# Designing a minibinder against a bacterial PIN family toxin

The target was a putative toxin-antitoxin system toxin component of the PIN family, from bacteria.

Target sequence: MGKKEVKPSDALSYKRKAVIDTNVFVSAILFRGELENIIRNWKNGTFEFLLSKEVLNEYIRVLHYPKFELNAKEIKEIIDDELLPFITPVITHSNVRVVKNDPSDDKFFTLAVDGKADVIVSGDLHILSIKKYREIITQSAVEFAQGFRKGEI

Starting binder sequence: MAGLSKEEIIRKHADLVAAEGADPEDPEISPVFAYWAVVHEAGPGSVTWIEARAYYEEHRDELIAEARRR

Predicted starting complex, target first:
């Protein structure tokens, strides 16, 4: 059959836009396993990794926790070499109030709104219980990573 | 970075450093705020981190000096 299997051209350069919560980011950077897939895919550009200044500040602050035993040089290498070359920076301006039980998590929704994200990736029950906010869904890291195999990302 | 206003970037960097109470000379944070300052002026996706880092190193003294005045 000489029929051409042409994929829709309207999806030519579209990438899913994702916000990654701090615990998923830290787990992916510090552990090798299922979450290593997420690192590989943000580095190869499979999805658009959105980041705001506020979320970056939290990533840095949490990487400094003594339990992770990272020195300043190691943290700088993570930020400079593993993260910032591969993200899409977003200037935030919205004031969303979504996570009533943990308002500190509103920054991920603010980033998602202002960056027009498709998904927030989190292991936090407070975030996951939202399910969907406007057009933004919430997914666990495992659910998000499974999308890479299906080509949905 | 051709066409970008240096004065606007220096001002925005200083505003970001001051708003966070950061050390203008912090070798990790100050370049990051310069990145967001360049993105603010040029728009998201118009510059890479590598380009913004190079811009920071080229204008480091001016960026730090203005941030210290805040």
């Amino acid at each position: 059959m000489g029929k051409k299997e042409v994929k829709p051209s309207d999806a030519l350069s579209y990438k899913r836009k994702a916000v990654i919560d701090t615990n998923v980011f830290v787990s992916a950077i510090l552990f090798r396993g299922e979450l290593e897939n997420i690192i590989r895919n943000w580095k190869n550009g499979t999805f658009e990794f959105l980041l705001s200044k506020e979320v970056l500040n939290e990533y840095i602050r949490v990487l400094h926790y003594p339990k992770f035993e990272l020195n300043a040089k190691e943290i700088k290498e993570i930020i400079d070499d593993e993260l910032l070359p591969f993200i899409t920076p977003v200037i935030t301006h919205s004031n969303v109030r979504v996570v009533k039980n943990d308002p500190s998590d509103d920054k991920f929704f603010t980033l998602a709104v202002d960056g027009k994200a498709d998904v927030i990736v989190s292991g936090d029950l407070h975030i996951l219980s939202i399910k969907k906010y406007r057009e933004i869904i919430t997914q666990s890291a495992v659910e998000f990573a499974q999308g890479f195999r299906k080509g949905e990302i | 970075m051709a066409g970008l206003s240096k004065e606007e970037i220096i001002r925005k960097h200083a505003d970001l450093v001051a708003a966070e109470g950061a050390d203008p000379e912090d070798p990790e944070i100050s370049p990051v705020f310069a990145y967001w300052a360049v993105v603010h002026e040029a728009g998201p996706g118009s510059v890479t981190w590598i380009e913004a880092r190079a811009y920071y190193e080229e204008h480091r003294d001016e960026l730090i000096a203005e941030a210290r005045r805040r």

All structures and mutation effects here came from computer predictions, and none was measured.

Trial 1. R53M replaced an arginine in the binder's third helix that formed a salt bridge with target D80 but also sat near the positive charge of target K76. With this mutation, contact with the target was predicted to weaken, and the starting design remained the current lead. The variant could not be placed reliably on the target. Losing the salt bridge probably cost more than relieving the repulsion gained.

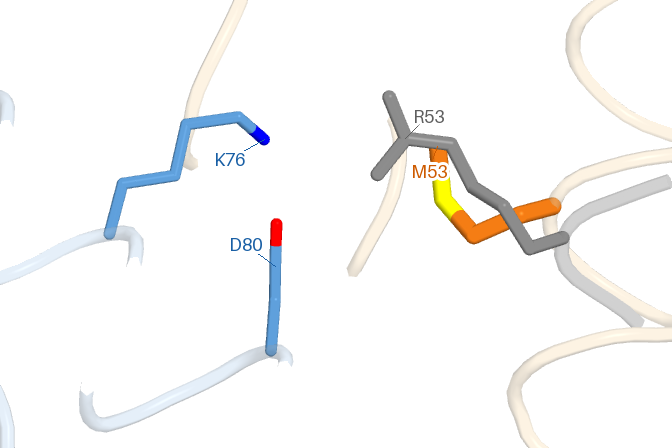
R53M near target K76 and D80, with the old side chain in gray, the new one in orange and target residues in blue. Only one of the repeated predictions is pictured each time, with dashes for its possible hydrogen bonds; a bond that most other predictions lack is treated as absent in the text.

Trial 2. E28M changed a glutamate in the binder's second helix that only grazed target I60, H64, I75 and K76. The modelled interface became much stronger, and the variant became the current lead. M28 nestled against target I60, I75, K76 and I79. This largely hydrophobic patch likely suited a flexible, nonpolar methionine better than a carboxylate, which is costly to pull away from water.

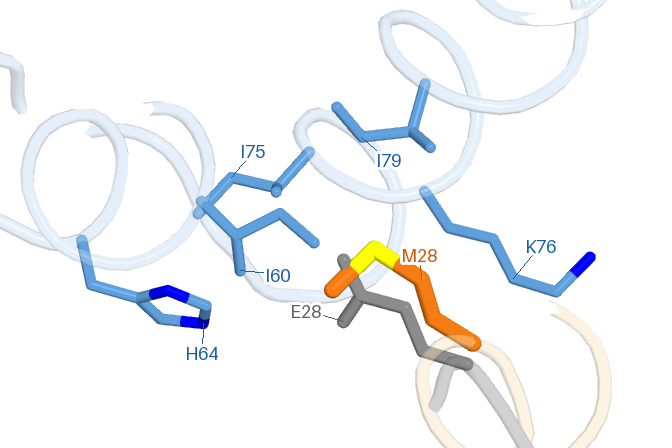
E28M beside target I60, H64, I75, K76 and I79.

Trial 3. M28W put tryptophan in place of that methionine, which lay against target I60, I75, K76 and I79. For predicted binding, the mutation was very harmful, so M28 stayed. No dependable binding arrangement emerged. Hydrophobic character alone was apparently insufficient here, and the broad, rigid ring may have been unable to fit where methionine could bend.

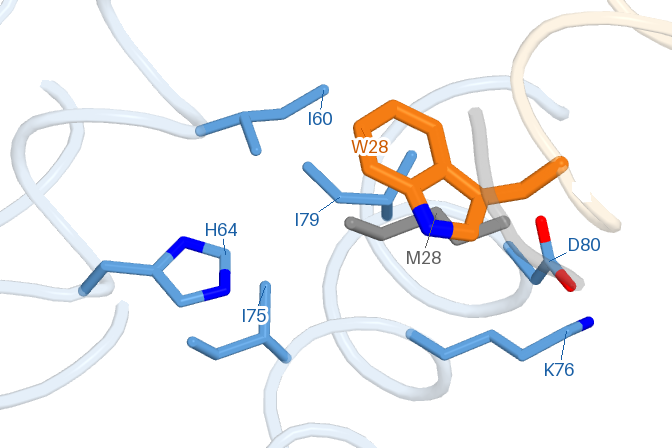
M28W with target I60, H64, I75, K76, I79 and D80.

Trial 4. V32K swapped a valine in the binder's second helix, resting on target L56, for lysine. The variant was expected to bind about as well as the current lead, and it was not carried forward. K32 touched target L56 and L84 and formed a salt bridge with D80, but also approached the target's K76. The added attraction and repulsion may have roughly cancelled.

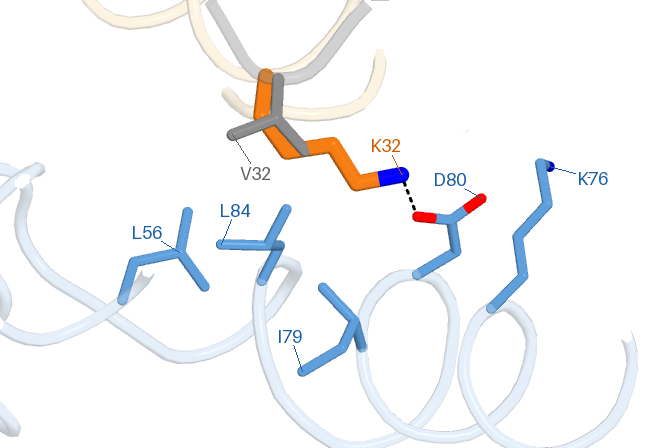
V32K among target L56, K76, I79, D80 and L84.

Trial 5. E20L replaced a glutamate in the binder's first helix that hydrogen bonded to target N57. With leucine there, contact with the target was predicted to weaken sharply, and E20 was kept. The prediction did not settle on a clear complex. A leucine side chain cannot form hydrogen bonds, so the likely problem was the loss of a partner for this polar part of the target.

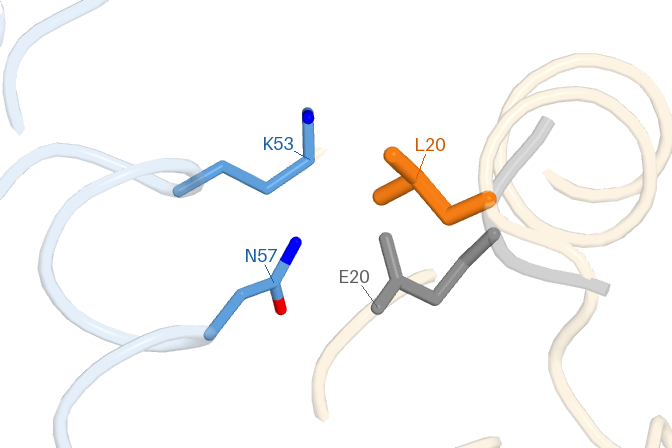
E20L laid onto the earlier design's pose, next to target K53 and N57.

Trial 6. A19E changed the neighboring binder alanine, which had no consistent contact with the target. Under this mutation, the computed interface grew stronger, and E19 joined the current lead. The glutamate made no lasting contact either, although elsewhere binder W49 gained a hydrogen bond to the backbone of target D80. The effect may have been indirect, since contacts at position 19 did not explain it.

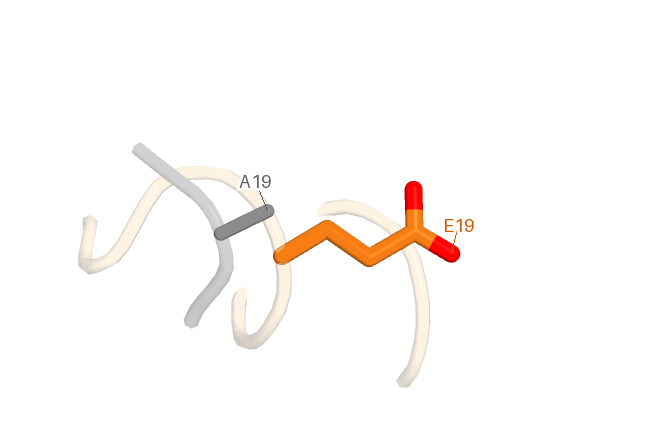
A19E on the binder, with no target residue near enough to be drawn.

Trial 7. E20T put threonine in place of binder E20, which in the current lead made both a salt bridge with target K53 and a hydrogen bond to target N57. The change did considerable harm to predicted binding and was dropped. T20 only brushed N57, and the salt bridge was gone. Threonine is polar, but it probably lacked the reach and charge to stand in for glutamate.

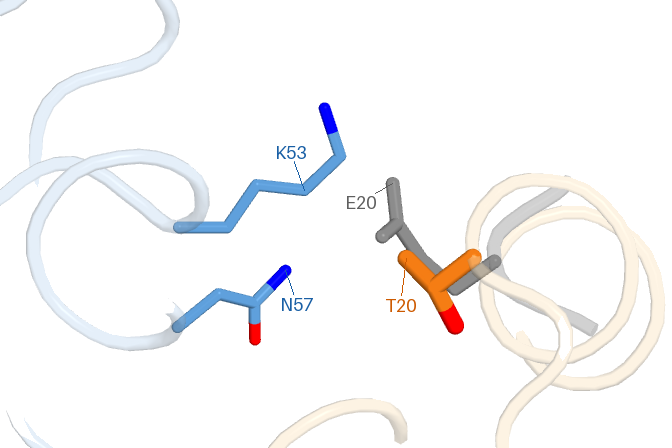
E20T alongside target K53 and N57.

Trial 8. W36A exchanged a tryptophan in the binder's second helix for alanine. The tryptophan lay across target L51, S52, K53, L56, L84, P89 and I91 and hydrogen bonded to the backbone of V90. Afterward, the target was expected to be bound far less well than by the current lead, which kept W36. The variant had no well-defined position on the target, presumably because a methyl group left most of that surface uncovered.

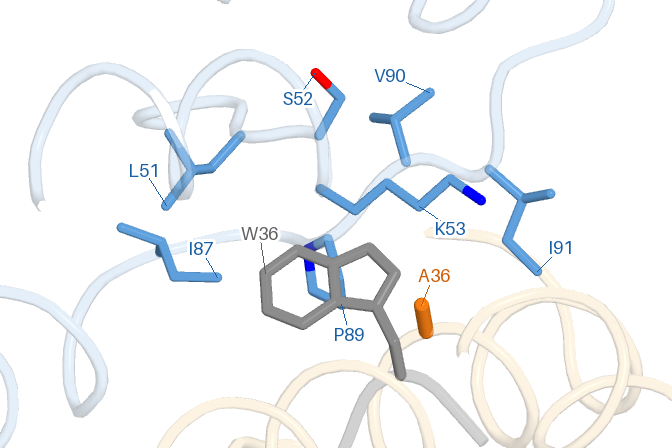
W36A with target L51, S52, K53, I87, P89, V90 and I91.

Trial 9. W36L placed leucine at the same site, where the binder's tryptophan spanned the target surface around K53 and P89 and bonded to the V90 backbone. When it was applied, the predicted contact weakened greatly, and W36 again stayed. No trustworthy placement was found. Together with the alanine result, this suggested that the site needed the wide, flat ring, its hydrogen bond donor, or both.

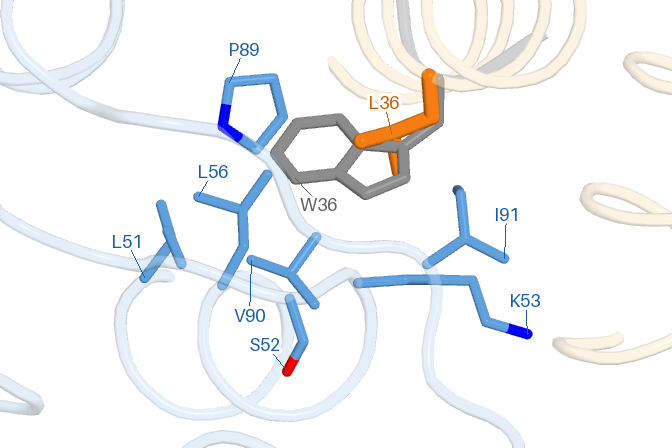
W36L with target L51, S52, K53, L56, P89, V90 and I91.

Trial 10. T48K changed a threonine in a binder loop that made no persistent contact with the target. The modelled interface became much weaker, so T48 was retained. The variant's position on the target was uncertain, and the contacts offered no explanation. One possibility was that threonine helped to start the third helix and position binder W49, as threonines often cap the beginning of a helix.

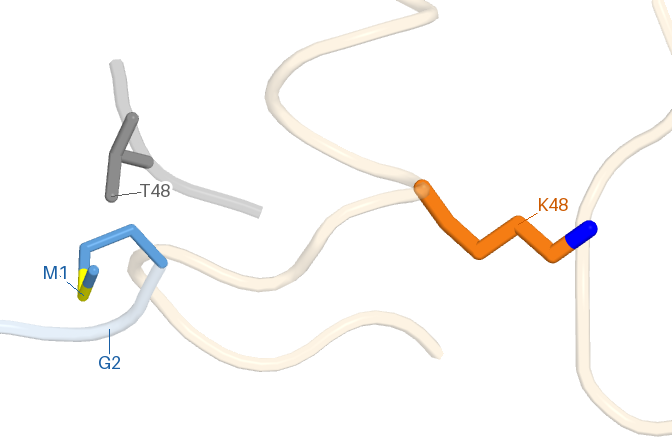
T48K laid onto the earlier design's pose, with target M1 and G2.

Trial 11. F33L replaced a phenylalanine in the binder's second helix that leaned on target K53. For binding, the mutation was predicted to be beneficial, and it entered the current lead. L33 leaned on the same lysine, so no new partner accounted for the gain. Leucine's shape may simply have fitted more comfortably beside K53, which binder E20 and W36 also engaged.

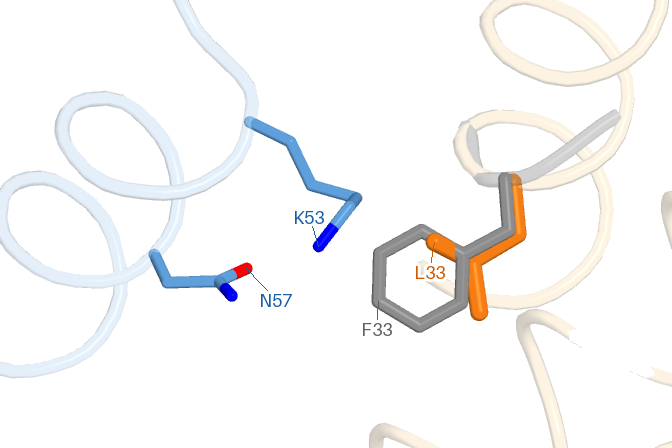
F33L next to target K53 and N57.

Trial 12. Y35V substituted valine for a tyrosine in the binder's second helix that rested against target P89. Following this mutation, computed binding was far poorer than for the current lead, and Y35 was kept. The complex could not be modelled with confidence. Aromatic rings often stack well against proline, and a short, branched valine probably could not supply the same surface.

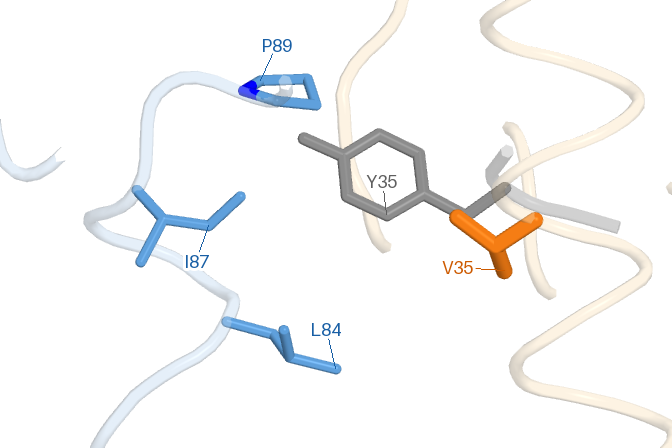
Y35V near target L84, I87 and P89.

Trial 13. L33W put tryptophan where the binder's leucine touched target K53. With this mutation, the predicted strength of contact stayed about the same, and the current lead kept L33. W33 reached target N57 as well as K53. The position evidently had room for a large ring in this design, but touching more of the target brought no clear advantage.

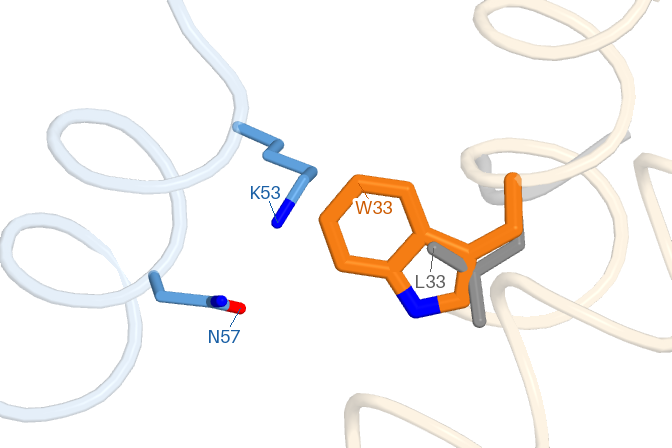
L33W beside target K53 and N57.

Trial 14. E20F exchanged the binder glutamate that paired with target K53 and hydrogen bonded to target N57 for phenylalanine. The predicted interface became far weaker, and the mutation was set aside. F20 still lay against both residues, and binder V32 gained contact with target L56, but the polar bonds at position 20 were gone. As with leucine and threonine, the missing carboxylate was the likeliest cause.

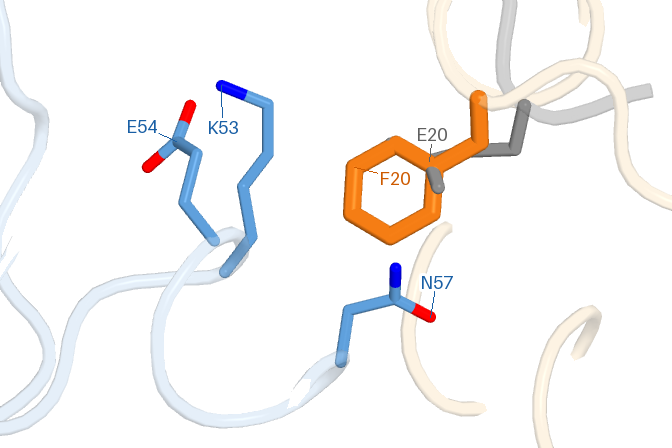
E20F with target K53, E54 and N57.

Trial 15. H40E changed a histidine in the binder's second helix that sat against target I91. The mutation benefited predicted binding and became part of the current lead. E40 kept the I91 contact and added a salt bridge with target K53, while binder R53 gained one with target D81. Binder W36 lost its contact with target L84 and its hydrogen bond to the V90 backbone, but the new charge pairs seemed to outweigh those losses.

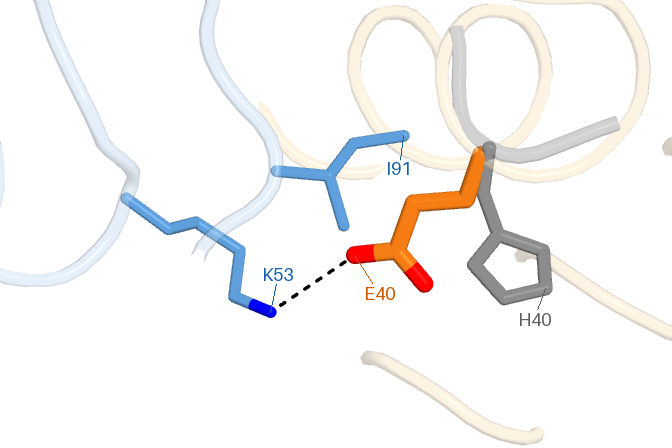
H40E near target K53 and I91.

Trial 16. I29V shortened an isoleucine in the binder's second helix that made only glancing contact with target I60. The target was then expected to be bound less well than by the current lead, so I29 stayed. V29 had no regular target contact, and binder E40 lost its salt bridge with target K53, although binder W36 regained target L84. Removing a methyl group may have shifted how the helix sat.

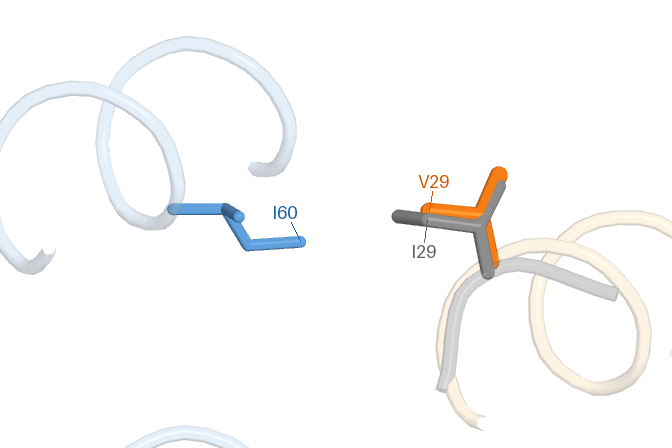
I29V next to target I60.

Trial 17. L33F restored phenylalanine in place of the binder leucine, which by now only skimmed target K53. With the ring back, contact with the target was predicted to weaken substantially, and L33 was retained. F33 pressed on target N57, binder L16 gained contact with target K53, and binder Y35 and W36 with target L84. However, the salt bridges from binder E40 to target K53 and from binder R53 to target D81 disappeared, as did the packing of binder W49 against target D80. Because tryptophan had been tolerated here before H40E, size alone was an unlikely explanation, and a rearrangement that broke the charge pairs seemed more plausible.

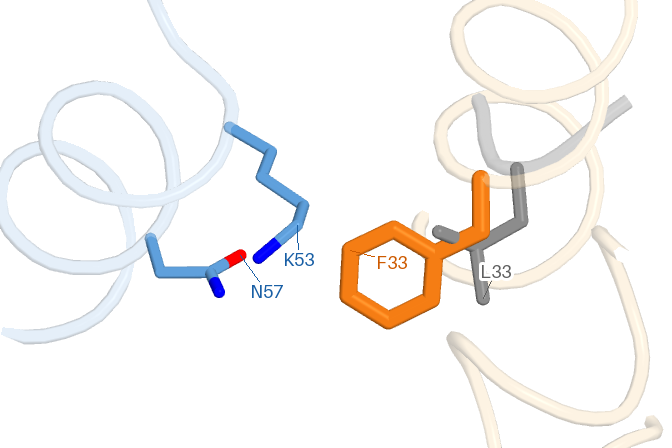
L33F alongside target K53 and N57.

The best design overall was the one from trial 15, carrying A19E+E28M+F33L+H40E. Its interface was modelled with confidence, and its predicted binding ranked far above that of the start.

Final binder sequence: MAGLSKEEIIRKHADLVAEEGADPEDPMISPVLAYWAVVEEAGPGSVTWIEARAYYEEHRDELIAEARRR

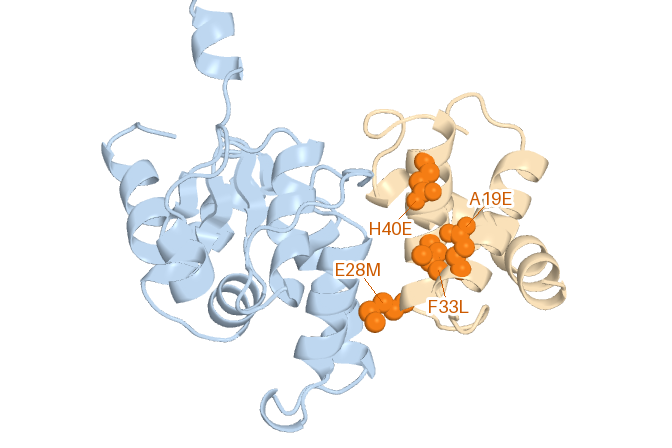
The whole final complex, with the target in pale blue, the binder in pale orange and the side chains of A19E+E28M+F33L+H40E as orange spheres.

For this target, the predictions favored a well-fitted hydrophobic face on the binder's second helix. That meant a flexible methionine at position 28 for the patch of target I60, I75, K76 and I79, a tyrosine at 35 against target P89, and a tryptophan at 36 across target S52, K53 and P89. Binder V39 added contact with target P89 and I91, and binder W49 in the third helix met target D80, L84 and P85, though neither position was varied.

Around that face, the predictions favored complementary charges: glutamates at binder positions 20 and 40 for target K53, with E20 also bonding to target N57, and an arginine at binder position 53 near target D80 and D81. They also preferred leucine to phenylalanine at binder position 33, isoleucine to valine at 29 and, for reasons that remained unclear, glutamate to alanine at 19.

The predictions argued against shrinking the binder's Y35 or W36, placing tryptophan at 28, removing the charge from E20 or R53, or putting lysine at 48. Extra contacts alone did not reliably improve modelled binding, and they were a poor trade when they came at the cost of salt bridges.